# Fitting a minibinder helix to a mycobacterial DUF732 protein

The target is a DUF732 domain-containing protein from Mycobacterium: MTAAVLAALILAPVARADQNDVAYLQELNALGLTPATLNLTSPAAEIGLAQRICLDLGPAGGGASPNELVTNMNRSFPNLDRNHLQLLVSEAVDHYCPNVLPRPLPWADPCYGGPASVDQQGEYQCRSSQ

The starting design is a minibinder of 70 residues: DLENLGFPDEITKEAIKISAIMDLNKAELAGKSFEKPKKKIIKKAKKYFSPEELKEFLEELEKEIAKREA

Backbone model:
């Protein structure tokens, strides 16, 4: 009995991932993106979706852009408007793969796709058009 | 890996289900056959689903492919 409880506690590194899962799910809930709204079976499915999003945006994801990813997702979630799908992708990236792209997601890019650089402090800076 | 997330098998299995749908979406949007993504999906599912879960998953996968081919 107690050994099984201690084994669960020994998974402490997973516990930080579990807290990150809770934070992600809380942010989705605040946005109205619940399992019911997404027609998903459980919160585990919302986390699985985040993992797929990170996979698609990463090196193994093929040639699809973030905008193409949202278009793909819209086929599975036709009742969500594009803005909510973009927010879902943003939350997934923020919680699971914050460095997956070299620049912000297109809908969160303060430079609107224009020229940009990263300064010495790591701050993303828009450059004027040359 | 995913097995360290508290519900590792459930998260992995749900990710496989979602990935299957997303793979079919990609093939459909590209005007491509579902044959290659179907083989890939089945290979991955066999690795993580029990025999009973795999049977249910393959039935749903076939329904989804048939719906898209109709």
């Amino acid at each position: 009995m107690t050994a099984a409880v201690l084994a669960a506690l020994i998974l402490a590194p997973v516990a930080r991932a579990d807290q990150n899962d809770v934070a992600y799910l809380q942010e989705l809930n605040a946005l109205g993106l619940t399992p019911a709204t997404l027609n998903l079976t459980s919160p585990a499915a919302e986390i699985g979706l985040a993992q797929r999003i990170c996979l698609d945006l990463g090196p193994a994801g093929g040639g699809a852009s973030p905008n193409e990813l949202v278009t793909n997702m819209n086929r599975s979630f036709p009742n969500l408007d594009r803005n909510h799908l973009q927010l879902l992708v943003s939350e997934a990236v923020d919680h699971y793969c914050p460095n997956v792209l070299p620049r912000p997601l297109p809908w969160a890019d303060p430079c609107y796709g224009g020229p940009a650089s990263v300064d010495q402090q790591g701050e993303y800076q828009c450059r004027s058009s040359q | 890996d995913l097995e360290n997330l508290g519900f590792p098998d459930e998260i992995t299995k749900e990710a496989i289900k979602i990935s299957a749908i997303m793979d079919l979406n990609k093939a459909e949007l590209a005007g491509k056959s579902f044959e290659k993504p179907k083989k890939k999906i089945i290979k991955k599912a066999k690795k993580y689903f029990s025999p009973e879960e795999l049977k249910e998953f393959l039935e749903e996968l076939e329904k989804e492919i048939a719906k898209r081919e109709a």

The site is mostly helical. Target A44, A45, I47, G48 and L49 form a nonpolar stretch, which leads past R52 and M73 to a polar edge at N72, R75 and S76. The binder lays its first helix along this surface.

All structures here are computed, and every statement about binding is a prediction drawn from a modeled interface, with nothing measured. Each variant is made from the best design so far and compared with it.

## The face of the first helix

What does E28Q do? It gives a far poorer predicted binder. Binder E28 forms a salt bridge with target R75, and glutamine keeps roughly the same shape without the charge. The variant cannot be placed reliably on the target, which suggests that the charge pair helps hold the helix in position.

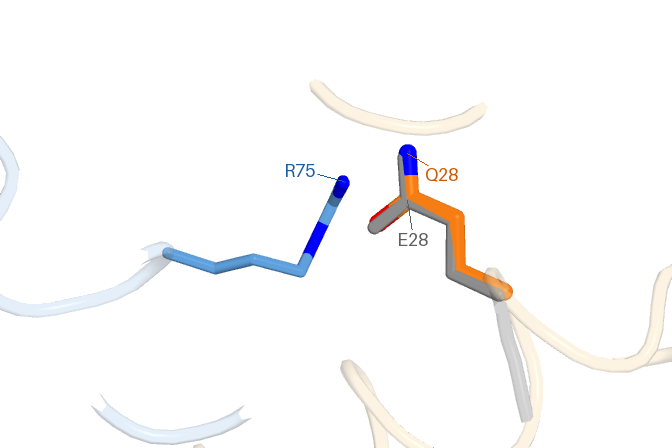
E28Q laid onto the earlier pose beside target R75, with the old side chain in gray, the new one in orange and the target residue in blue. Only one of the repeated predictions is pictured each time, with dashes for its possible hydrogen bonds; some don't hold up in repeat predictions, and the text doesn't count them.

How does M22Y fare? This too is a much poorer predicted binder. Binder M22 rests against target R52 and M73. Tyrosine brings a rigid ring and a polar hydroxyl, but its binding arrangement is too uncertain to show what causes the trouble.

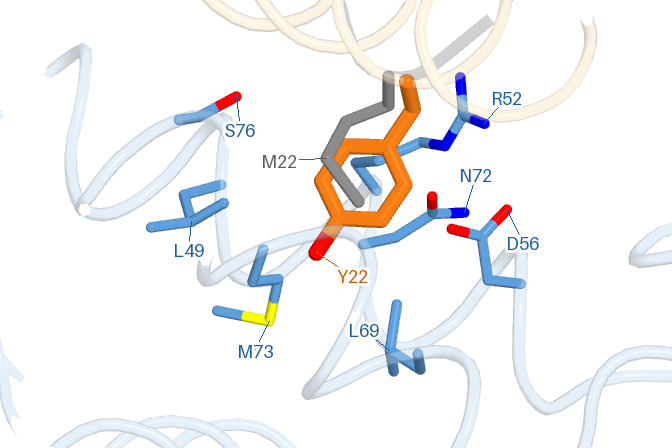
M22Y laid onto the earlier pose, among target residues including L49, R52, D56 and M73.

What about I11R+E14D? The pair makes a far poorer predicted binder, with no dependable placement. Binder I11 touches target A44 and I47, while binder E14 lies on target A44 and A45. Arginine puts a charge on that nonpolar patch and aspartate has less reach than glutamate, so either could be responsible.

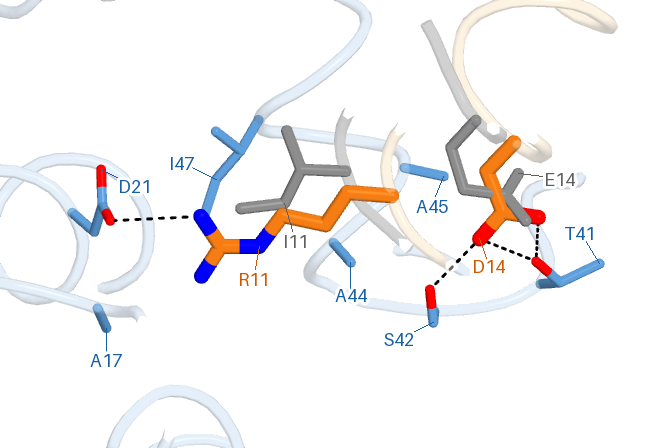
I11R+E14D, with target residues including T41, S42, A44, A45 and I47.

Where does I18Y lead? It yields a poorer predicted binder. Binder I18 sits among target A45, G48, L49 and R52. The tyrosine's contacts are unresolved, but a long, polar-tipped ring plausibly fits badly where the helices approach so closely. The starting design remains the best so far.

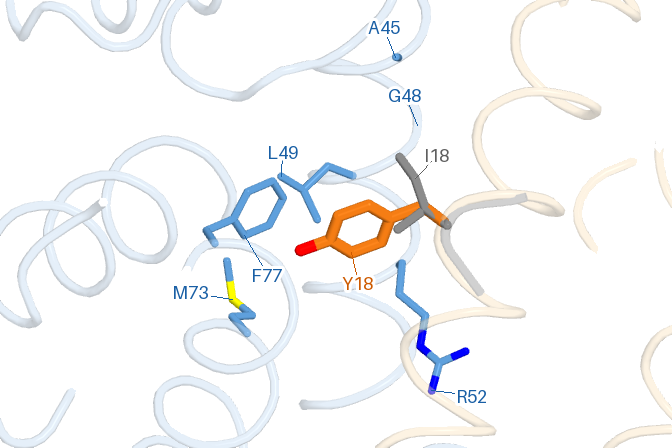
I18Y laid onto the earlier pose, with target residues including A45, G48, L49 and R52.

## The binder's N-terminal end

What happens with P8A? The variant is a better predicted binder and becomes the best design so far. Neither side chain keeps a lasting contact with the target, but binder F7 now meets target A44, and binder E10 gains a hydrogen bond to target S42. The effect seems indirect: replacing proline may let this early part of the helix settle differently.

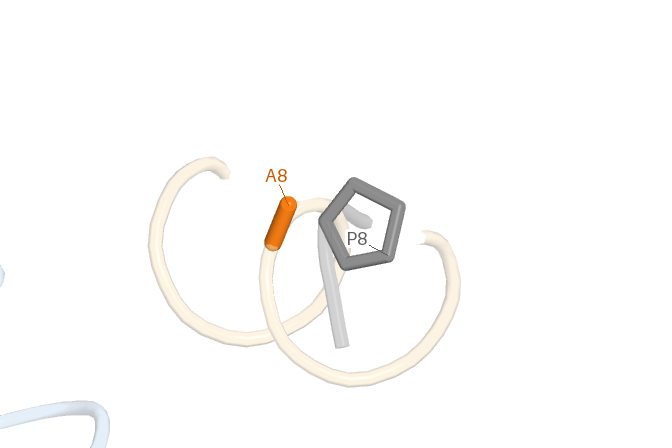
P8A, with no target residue near enough to be drawn.

With P8A in place, what does D1E change? It produces a poorer predicted binder and is dropped. Binder D1, in the opening loop, touches the target's A8, whereas glutamate finds no regular partner. Since the charge is unchanged, the extra length may be what disturbs this contact.

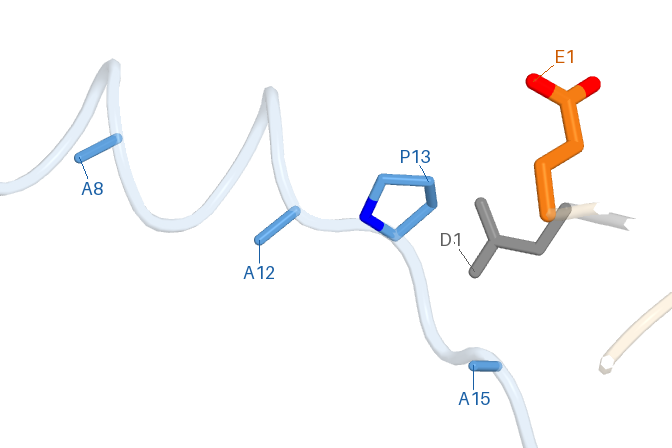
D1E, with target A8, A12, P13 and A15.

## From target A44 to the polar edge

How does E10S+R68K turn out? It is a far poorer predicted binder, and its position on the target is uncertain. Serine may be too short to keep binder E10's hydrogen bond to target S42 and its contact with target A44. In the binder's third helix, R68K retains a positive charge at a position near target R75. The two effects cannot be separated.

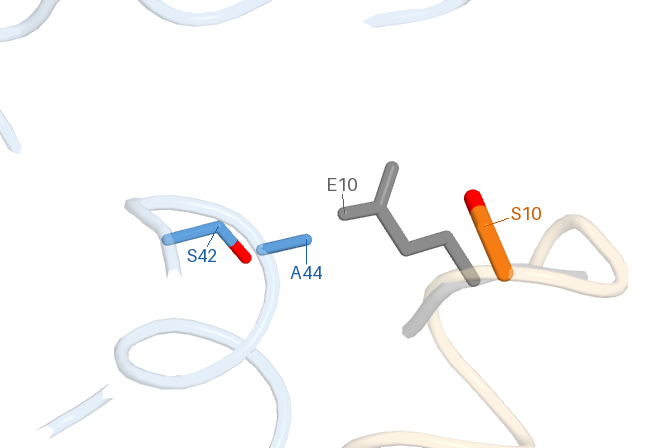
E10S, with target S42 and A44.

What comes of I11D+N25Y? The result is a much poorer predicted binder without a trustworthy modeled complex. Aspartate brings charge to where binder I11 covers target A44 and I47. Tyrosine replaces binder N25, which hydrogen-bonds to target N72 and S76. Burying a charge and crowding the polar edge are both plausible costs.

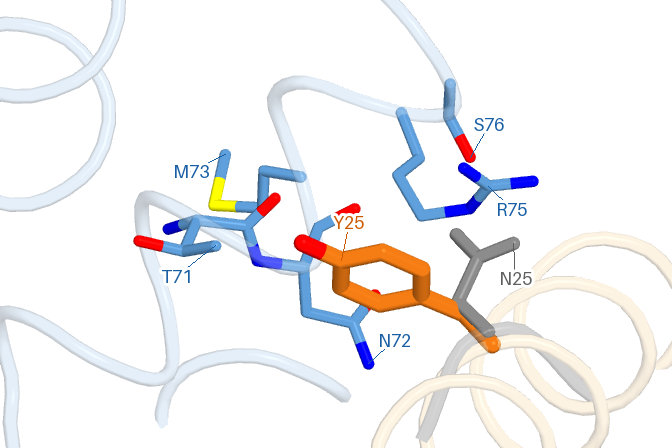
N25Y laid onto the earlier pose, with target T71, N72, M73, R75 and S76.

And I11V+M22F? This variant is a better predicted binder, and both substitutions carry forward. Binder V11 keeps isoleucine's contacts with target A44 and I47. Binder M22, which by now lies against target R52 and N72, gives way to a ring touching target L49, R52 and M73, while binder N25 loses some contact with target N72. Improved nonpolar packing by the ring is a reasonable explanation, though neither substitution is tested alone.

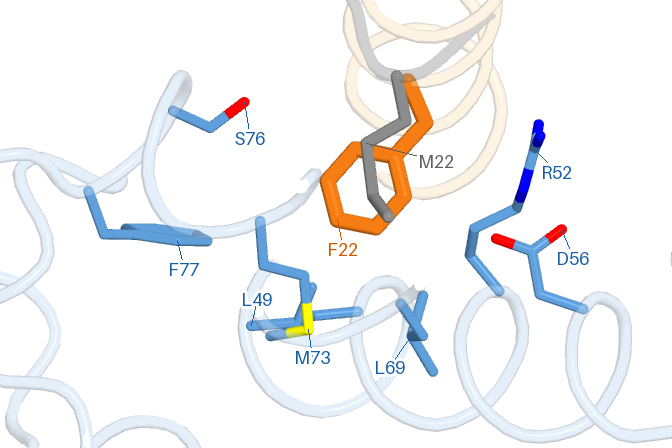
M22F, among target residues including L49, R52, M73 and F77.

Does E10K+L29I make a difference? It is about as good a predicted binder as the best design so far, which stays in place. Binder K10 touches target A44 as glutamate does, and binder I29 keeps leucine's contacts with target N72 and R75. Position 10 apparently tolerates a charge reversal here, perhaps because the side chain's carbon stem supplies the contact.

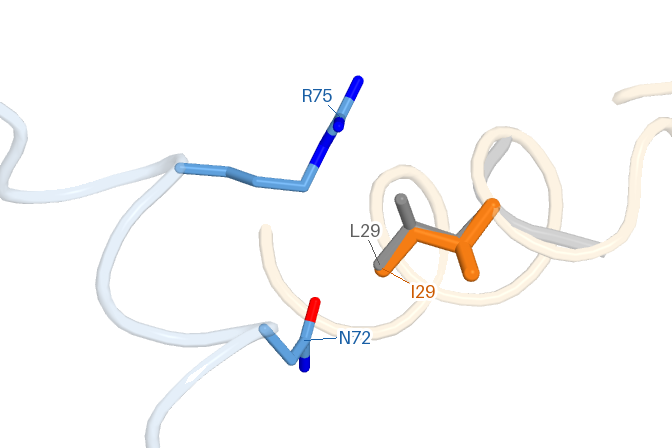
L29I, with target N72 and R75.

What is the effect of N25S? It makes a better predicted binder and is kept. Serine gives up the hydrogen bond to the backbone of target N72 but still bonds to target S76 and touches target R75. Binder I21 and F22 now reach target S76, binder L29 shifts from target R75 to T71, and binder K26 loses its bond to the backbone of target G61. The smaller side chain probably lets its neighbors sit closer.

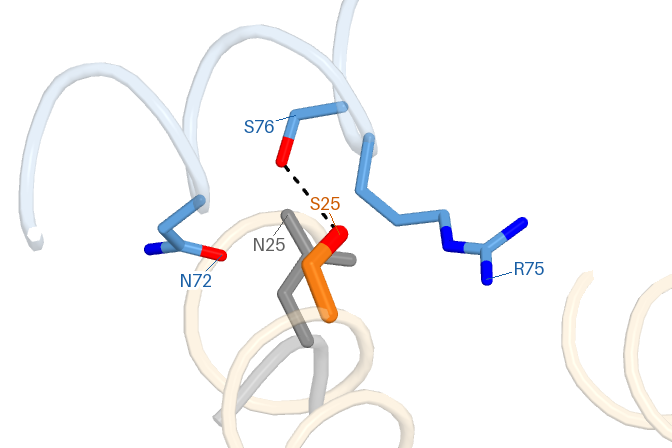
N25S, with target N72, R75 and S76.

How does the design respond to E14L+K26N? It becomes a far poorer predicted binder with no clear docking position. Leucine cannot reproduce binder E14's side-chain hydrogen bond to target T41. Binder K26 makes a backbone hydrogen bond to target N72 and sits near the like-charged target R52. Asparagine might ease that repulsion, but any such benefit is hidden in the combined result.

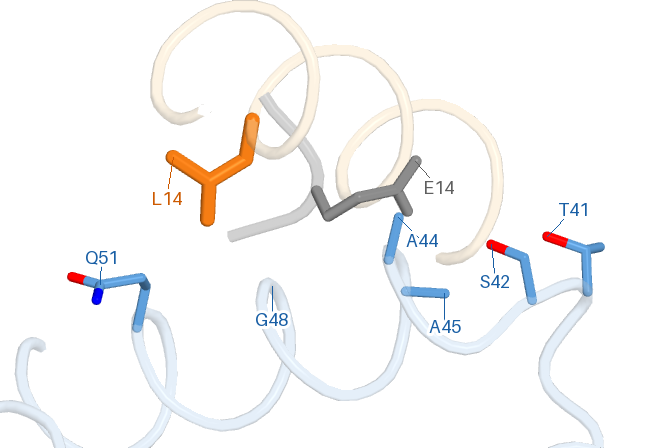
E14L, with target residues including T41, S42, A44 and A45.

## The flanks of the site

What follows from L5P+A15R? The pair gives a better predicted binder, and both substitutions join the best design so far. Binder position 5 has no consistent target contact before or after. Binder A15 touches only target G48, while arginine also lies along target Q51 and hydrogen-bonds to it. Binder I18 loses its contact with target G48. The arginine's reach may explain the gain, although proline could contribute by changing the backbone.

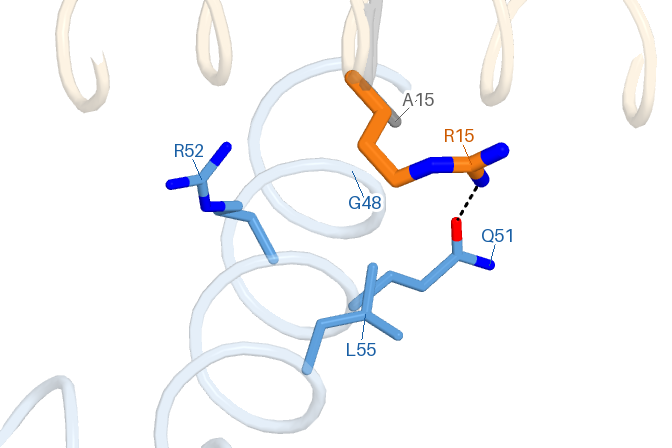
A15R, with target G48, Q51, R52 and L55.

What does L2Y+R68D bring? It is a far poorer predicted binder. Binder L2 rests on target R16 and shares a backbone hydrogen bond with target A17, whereas tyrosine only grazes target D18. Binder D68 removes a like charge near target R75 but forms no lasting contact. Binder S25 also switches its hydrogen bond from target S76 to R75, and binder I21 and L29 lose target S76 and T71, respectively. Both ends of the interface appear to loosen.

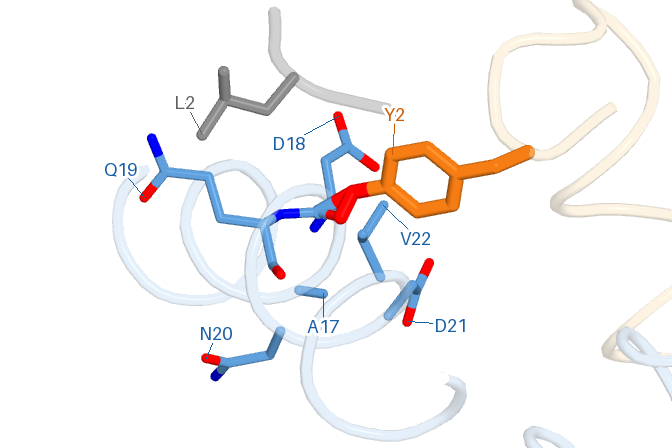
L2Y, with the old binder laid onto the new pose near target residues including A17, D18 and D21.

## Around target M73 and R75

How does F22L+E28P compare? This is a much poorer predicted binder. Binder F22 spans target L49, R52, M73, S76 and F77. Of these, leucine keeps only R52 and M73, adding a backbone hydrogen bond to target N72. Proline removes binder E28's salt bridge to target R75 and may distort the helix, as nearby binder S25 and L29 also lose contacts. Either substitution could be costly.

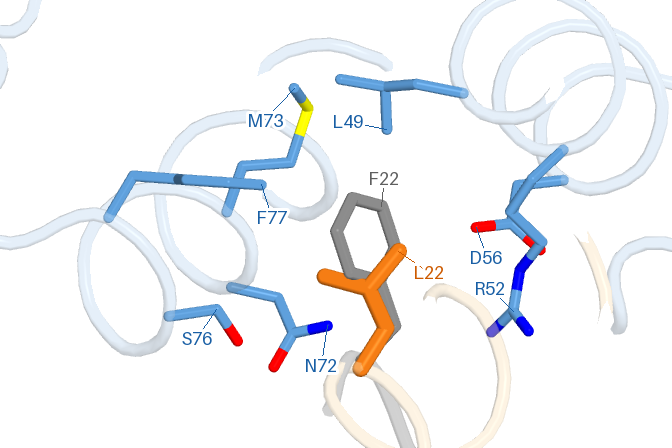
F22L, among target residues including L49, R52, M73, S76 and F77.

What does F22Y do on its own? It gives a far poorer predicted binder. Tyrosine hydrogen-bonds to target D56 and touches target L69 and N72. It keeps target R52 and M73 but leaves L49, S76 and F77. The hydroxyl seems to draw the ring out of its largely nonpolar seat, a loss the new bond does not repay. That reading also fits M22Y.

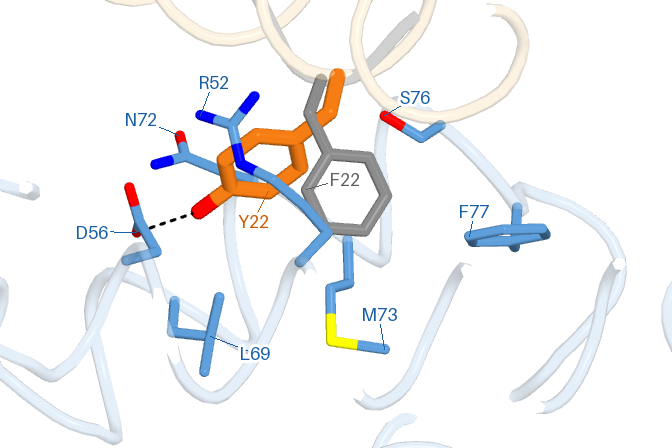
F22Y, among target residues including R52, D56, L69, N72 and M73.

## The whole interface

The best design overall carries L5P+P8A+I11V+A15R+M22F+N25S. It is a far better predicted binder than the starting design, and its interface is modeled with confidence.

Its sequence is: DLENPGFADEVTKERIKISAIFDLSKAELAGKSFEKPKKKIIKKAKKYFSPEELKEFLEELEKEIAKREA

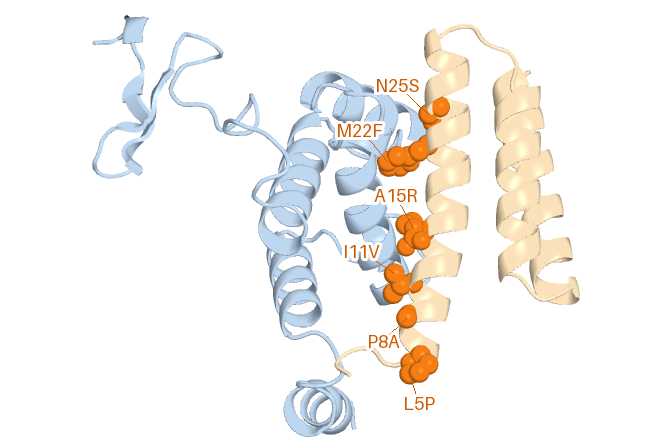
The final complex, with the target in pale blue, the binder in pale orange and the side chains that differ from the start as orange spheres.

The predictions favor a helix with a nonpolar center: valine or isoleucine at binder position 11 against target A44 and I47, isoleucine at 18 against target L40, A45 and L49, and phenylalanine at 22 among target L49, R52, M73 and F77.

Around that center they favor well-placed polar side chains. These include a small serine at binder position 25 for target S76, a negative glutamate at 28 for target R75 and, less certainly, arginine at 15 for target Q51. The best design also bonds binder E14 to target T41, and binder S19 and D23 to target R52. Near the binder's N terminus, the predictions support keeping D1 and probably L2, with alanine at 8.

The substitutions they argue against most clearly are tyrosine at binder position 18 or 22 and loss of the charge at 28. Charge at 11, bulk at 25 and proline at 28 also look worth avoiding, although each appears only alongside another substitution.